# Nanobody variants against a Cytophagales STAS/SEC14 domain-containing protein

The starting design is a 118-residue nanobody (VHH) that lies across several helices and adjoining loops of its target, a STAS/SEC14 domain-containing protein from Cytophagales. Every structure and binding outcome described here is computed rather than measured.

Target sequence: MNLQAQTLLREAEQLDNRTLDDFIDQVVSLRVRRSYPQQEEALLLKRINKGLPTVQVQRLRALKQKLRQDGLTPAEHDELVRLIEKTENLTVRRLKYLTTLARLRHTTVRDLMQQLGLGTSHERLRANENKQ

Starting design: EVQLVESGGGLVQPGRSLTLSCAASGFTIEDHFMGWYRQAPGKQRELVAAIEDSTTNYADSVKGRFTISRDNAKNSIYLQMNSLRPEDTALYYCARIFYFDDIPLNVWGQGTQVTVSS

A model of the two together, with the target as the first chain:
């Protein structure tokens, strides 16, 4: 790794985790645009569709349920906080991906979410019924 | 239309093996997290196995006995079930896994029955 890259890495170590995750995403997007401009939408779609590992989401849901019923140990409470932070950070990043993709497709985030099947089933049924 | 069609279930003796298949249409499975769930009578549906990019995850009750795999060319996932036990008896569902926050927005197949009995 050359000196310029080492300097950038040292500066990135100063970023908080949320800012660092955002920086990583932008560097990857830059790299894709540089070599594979036709693949930028494919990258955004994969990032939108893919979330936390399913076992982590299920653990988060189980911890929330246990908190309501019996309370949590201190270790479980720390785990819950970490999973909530991961989930919130992912949601913010997904909204940025949706915004970027909506701009590339010259549409709104609302319309894009419907195109991707992220709307509710009731909203889709209502739209179909109105057209009949 | 997005569809998931499971196959390969049946009646087997304890200790035997089965392979379940799930063919997806209307989307590309490589772009999504995919998995197998099961629901025994009177119980809640539970995750059995998930394939998430290059990572696989399993319920503790099936680790070492079940293997999930994916064939992108056939747009299909599989569940190899070895050393089957009576407690594996359930309706097995293929799923396209999606959570927004912790809210599940999964797409489900109709399921394939697996019955393990002597």
């Amino acid at each position: 790794m050359n000196l310029q890259a080492q300097t950038l890495l040292r500066e990135a170590e100063q970023l908080d985790n949320r800012t660092l995750d955002d920086f990583i995403d932008q560097v990857v997007s830059l790299r894709v645009r540089r070599s594979y401009p036709q693949q930028e939408e494919a990258l955004l779609l994969k990032r939108i569709n893919k979330g936390l590992p399913t076992v982590q989401v299920q653990r988060l849901r189980a911890l929330k349920q246990k908190l309501r019923q019996d309370g949590l140990t201190p270790a479980e409470h720390d785990e819950l906080v970490r999973l909530i932070e991961k989930t919130e950070n992912l949601t913010v990043r997904r909204l940025k991906y949706l915004t970027t993709l909506a701009r590339l497709r010259h549409t709104t985030v609302r319309d894009l979410m419907q195109q991707l099947g992220l709307g509710t089933s009731h909203e889709r049924l209502r739209a179909n019924e109105n057209k009949q | 239309e997005v569809q998931l069609v499971e196959s390969g279930g049946g009646l087997v003796q304890p200790g035997r093996s089965l392979t379940l298949s799930c063919a997806a249409s209307g989307f590309t499975i490589e772009d999504h997290f995919m998995g197998w769930y099961r629901q025994a009578p009177g119980k809640q549906r539970e995750l059995v196995a998930a394939i998430e990019d290059s990572t696989t995850n399993y319920a503790d009750s099936v680790k070492g006995r079940f293997t999930i795999s994916r064939d992108n060319a056939k747009n299909s996932i599989y569940l190899q079930m070895n050393s089957l036990r009576p407690e594996d008896t359930a309706l097995y569902y293929c799923a396209r896994i999606f959570y927004f926050d912790d809210i599940p927005l999964n797409v489900w197949g109709q399921g394939t029955q697996v019955t393990v009995s002597s």

Residues are numbered sequentially along each chain, not by an antibody scheme. CDR1 sits against target K46 and N49 to G51, while CDR2 meets target K50 and P53 to V55. Framework L47 rests on target T54 and Q58. CDR3 spreads furthest, reaching target V57, R61 and K64 as well as T87, T91, R94 and L118. Each variant is made from, and compared with, the best design so far, called the parent.

1. D102S/P104N in CDR3 is predicted to strongly disfavor binding. In the parent, D102 forms a salt bridge with target K64 and hydrogen-bonds through its backbone to target R61, which P104 also touches. The variant cannot be placed reliably on the target. Losing a negative charge beside two basic residues could be responsible, as could losing proline's rigidity.

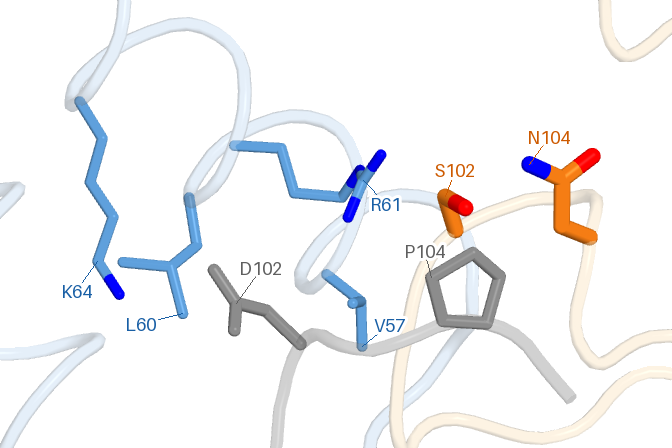
D102S/P104N overlaid on the parent's pose, with old side chains gray, new ones orange, and target V57, L60, R61 and K64 blue. Only one of the repeated predictions is pictured each time, with dashes for its possible hydrogen bonds; the discussion ignores those that don't recur across predictions.

2. With E52Q/D101F, the nanobody is expected to bind much less strongly. E52 in CDR2 hydrogen-bonds to the backbone and side chain of target T54, and D101 in CDR3 hydrogen-bonds to target T91. Glutamine removes the first charge, while phenylalanine replaces the second with a bulky ring. No dependable pose emerges, so the damage cannot be assigned to either.

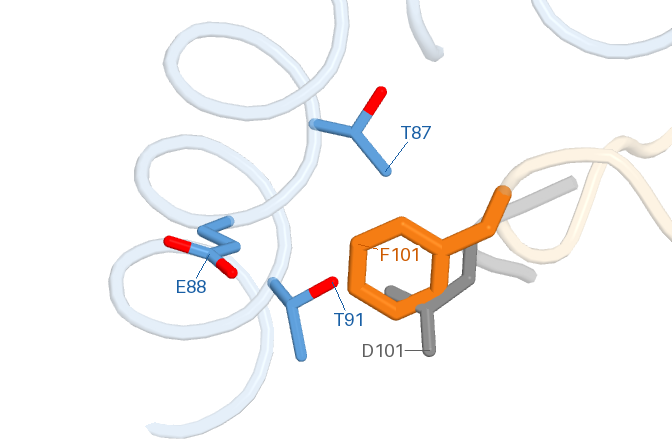
D101F overlaid on the parent's pose, beside target T87, E88 and T91.

3. When F33Y/I97L is introduced into the parent, predicted binding declines sharply. F33 in CDR1 lies against target K50 and G51, and I97 in CDR3 against target T54. Both mutations look conservative, one adding a hydroxyl and the other moving a branch point, yet the variant's placement becomes uncertain. The contacts do not explain why.

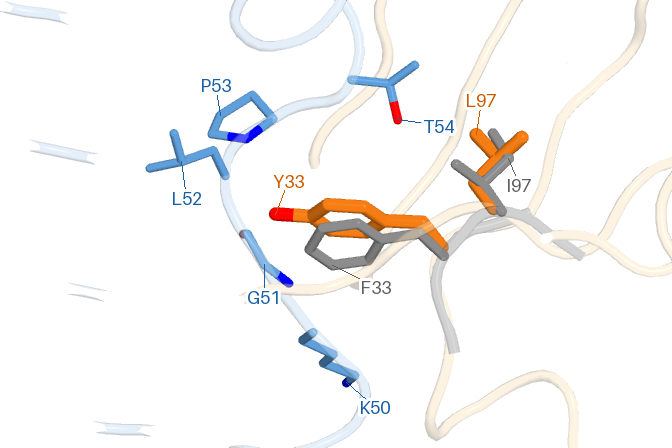
F33Y/I97L overlaid on the parent's pose, along target K50 to T54.

4. As a result of E52G, much of the predicted affinity is lost. The parent's glutamate rests on target P53 and T54 and hydrogen-bonds to the latter at the start of a helix, where exposed backbone amides generally suit a carboxylate. Glycine offers no such side chain and may also loosen CDR2, which could explain why no convincing complex forms in the model.

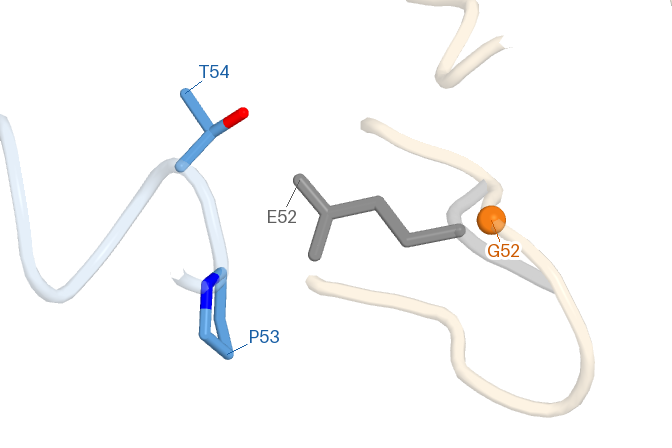
E52G overlaid on the parent's pose, next to target P53 and T54.

5. F33Y/F98W, in CDR1 and CDR3, is predicted to favor binding. Y33 keeps the packing against target K50 and G51 and adds a hydrogen bond to the G51 backbone. W98 likewise keeps target N49, R94 and L118 and adds a bond to the backbone of target I48. Elsewhere, binder D31, R96 and D101 gain hydrogen bonds to target N49, L116 and T91, respectively, while P104 eases off target R61. Aromatics that can donate a hydrogen bond seem to suit this exposed backbone, though neither mutation is tested alone. This variant becomes the parent, and its tolerance of Y33 casts suspicion on I97L in variant 3.

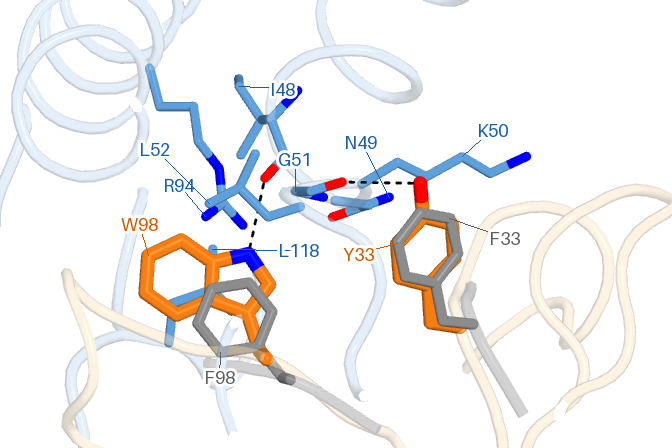
F33Y/F98W with target I48 to L52, R94 and L118.

6. If the parent receives Y33S/E52D, it is expected to bind less strongly. Serine gives up the ring's contacts with target K50 and G51 and only grazes target T54. Aspartate preserves the glutamate's contacts, but the nanobody shifts, and binder E30, D31 and D53 lose interactions with target N49 and K50. The missing ring is a likely cause, although the shorter acid may also pull the pose out of place.

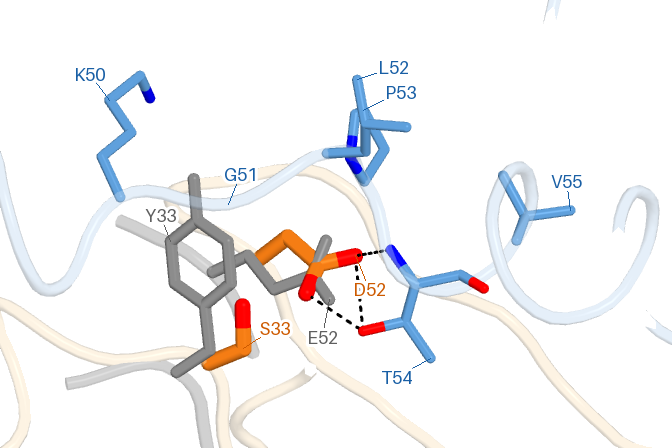
Y33S/E52D along target K50 to V55.

7. When F100Q enters CDR3, modelled binding falls steeply. The parent's phenylalanine leans on target T91, and the variant has no trustworthy pose. A flexible, polar amide is probably a poor substitute for a broad nonpolar ring on this helix surface.

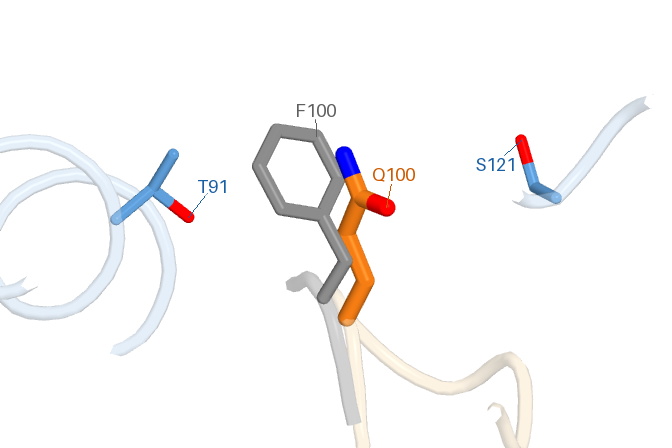
F100Q with target T91 and S121.

8. Y99V/P104Q brings a large loss of predicted affinity. In the parent's CDR3, Y99 covers target V57 and hydrogen-bonds through its backbone to target R94, while P104 only brushes target R61. The variant's position is unresolved. Losing the tyrosine ring is the more obvious cost, but proline may shape the loop even with little contact.

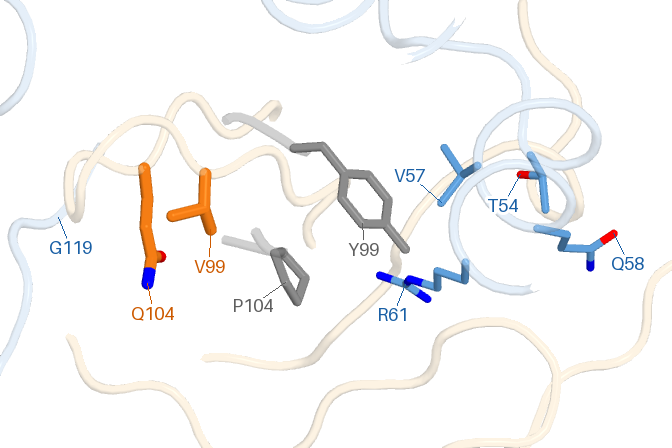
Y99V/P104Q with target T54, V57, Q58, R61 and G119.

9. H32Y within CDR1 favors binding in the prediction. Histidine simply packs against target N49, whereas tyrosine also hydrogen-bonds to it. Nearby, binder W98 trades its bond to the target I48 backbone for packing there and a bond to target N49, and binder D31 settles against target K46. The longer side chain appears to help organize this patch, although binder D101 loses its backbone bond to target T91. H32Y is carried forward.

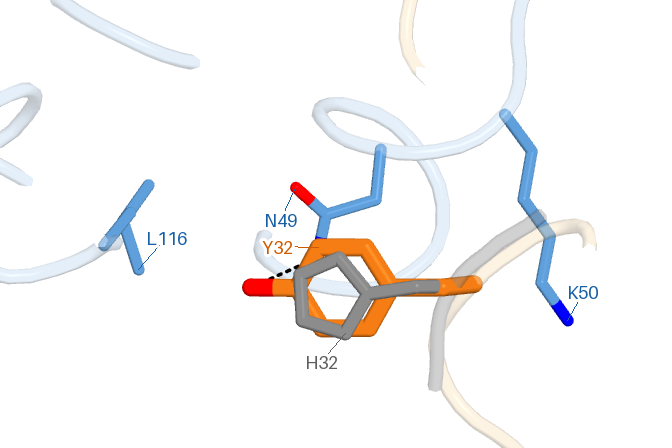
H32Y with target N49, K50 and L116.

10. With D31G/D101E, the nanobody is expected to bind about as strongly as before. G31 in CDR1 gives up packing on target K46 and a backbone hydrogen bond to target N49. E101 in CDR3 still touches target T87 and T91 but loses the bond to T91. Other contacts with target N49 and K50 also lapse. Either these interactions matter little or the mutations offset each other, and the parent is retained.

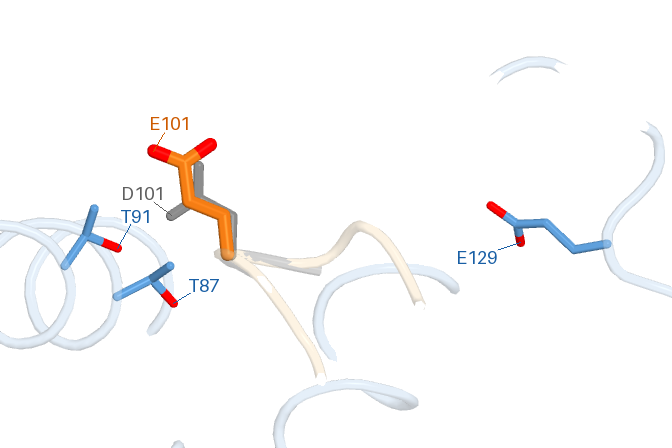
D101E with target T87, T91 and E129.

11. When R96K is introduced, computed binding drops sharply. R96, at the base of CDR3, hydrogen-bonds to the backbone of target L116. Lysine keeps the positive charge yet yields no reliable pose, suggesting that the site depends on arginine's reach and its flat, hydrogen-donating guanidinium group.

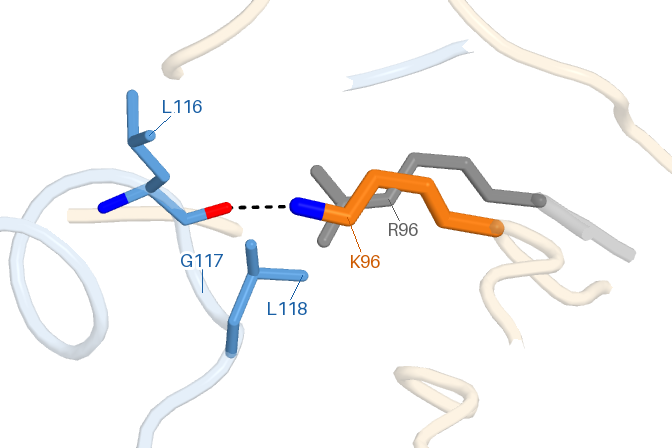
R96K beside target L116, G117 and L118.

12. As a result of Y32L, a great deal of predicted affinity is lost. Leucine still touches target N49 but cannot hydrogen-bond through its side chain. The nanobody shifts, and binder E30, D31 and Y33 lose interactions with target N49 and K50. New contacts, including a salt bridge from binder D31 to target K46, do not compensate. A ring at binder position 32 probably helps seat all of CDR1.

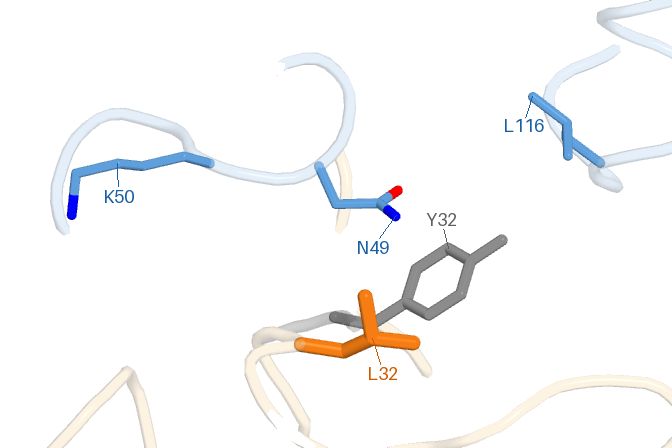
Y32L with target N49, K50 and L116.

13. I29V/D101G, in CDR1 and CDR3, is predicted to favor binding. Binder position 29 has no consistent target contact before or after. G101 gives up aspartate's packing and its hydrogen bond to target T91, merely skimming the surface, and binder Y32 loses its bond to target N49. The contacts do not explain the gain: glycine might ease the CDR3 turn, or valine might adjust CDR1 from within. Both mutations pass into the parent.

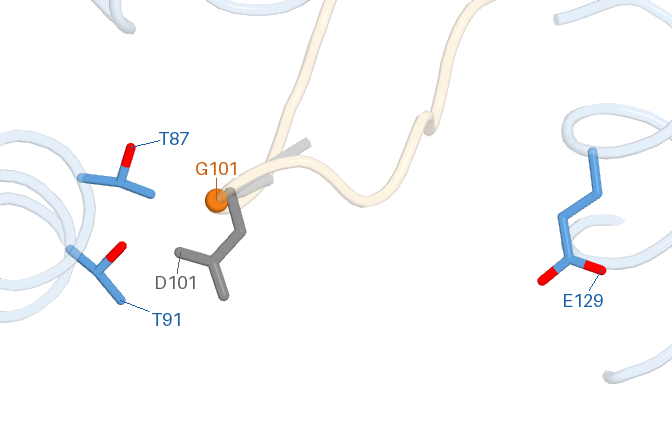
D101G with target T87, T91 and E129.

14. If the parent is given R96I, it is expected to bind far less strongly. The arginine now hydrogen-bonds to the backbone of target L116 and G117, which a short, nonpolar side chain cannot do. As with lysine, no credible pose is found, reinforcing the inference that this target loop calls for arginine.

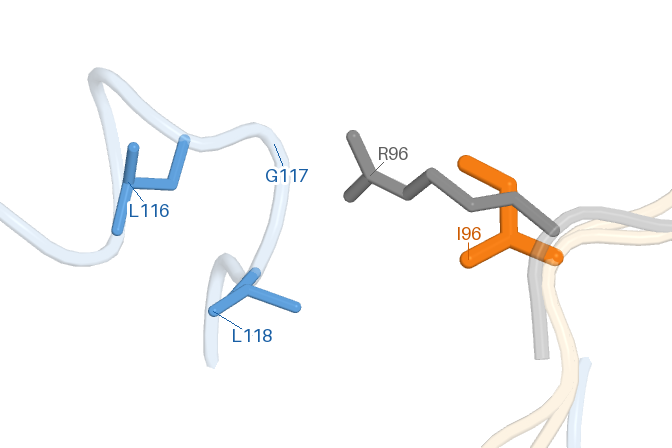
R96I overlaid on the parent's pose, beside target L116, G117 and L118.

15. When Y99I/V107L is made in CDR3, predicted binding declines severely. Y99 lies on target V57, with its backbone bonded to target R94, whereas V107 scarcely reaches target G117 and R124. The variant cannot be positioned with confidence. Together with variant 8, this suggests that branched aliphatics replace Y99 poorly, though both variants carry a second mutation.

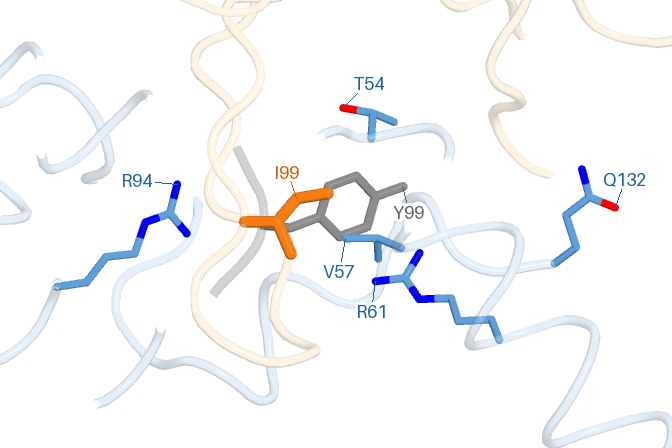
Y99I with target T54, V57, R61, R94 and Q132.

16. Y33R/W98L costs much of the modelled affinity. In the parent, Y33 holds target K50 and G51, while W98 fits among target I48, N49, R94 and L118. The variant finds no well-defined pose. Arginine brings positive charge near target K50, and leucine lacks tryptophan's breadth and hydrogen-bond donor, so either could be responsible.

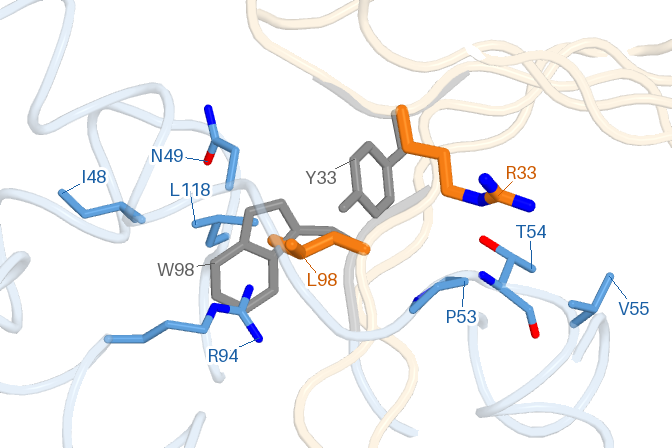
Y33R/W98L overlaid on the parent's pose, with target I48, N49, P53 to V55, R94 and L118.

The best design overall is variant 13, which carries I29V/H32Y/F33Y/F98W/D101G. It is predicted to bind far better than the starting design, and its interface is modelled with confidence.

Final design: EVQLVESGGGLVQPGRSLTLSCAASGFTVEDYYMGWYRQAPGKQRELVAAIEDSTTNYADSVKGRFTISRDNAKNSIYLQMNSLRPEDTALYYCARIWYFGDIPLNVWGQGTQVTVSS

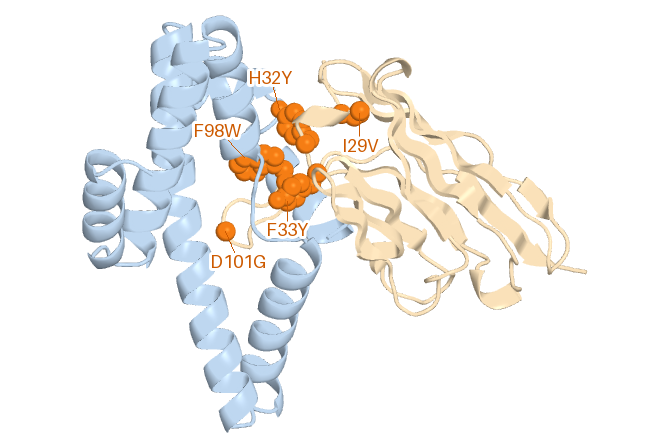
The final complex, with the target pale blue, the nanobody pale orange and the side chains that differ from the start as orange spheres.

Against this target, the predictions favor aromatics with hydrogen-bond donors around target I48 to G51: tyrosine at binder positions 32 and 33 and tryptophan at 98. They also favor an acid at binder position 52 facing target T54, arginine at 96 for the backbone of target L116 and G117, and rings at 99 and 100 over target V57 and T91. Single mutations support the choices at binder positions 32, 52, 96 and 100, while the rest depend on paired changes. On that weaker evidence, binder I97, P104 and D102, with its salt bridge to target K64, are also worth keeping. Binder positions 29, 31 and 101 appear more forgiving. The predictions argue against replacing the interface rings with nonaromatic side chains, removing the acid at 52, or assuming that a like-charged residue can stand in for R96.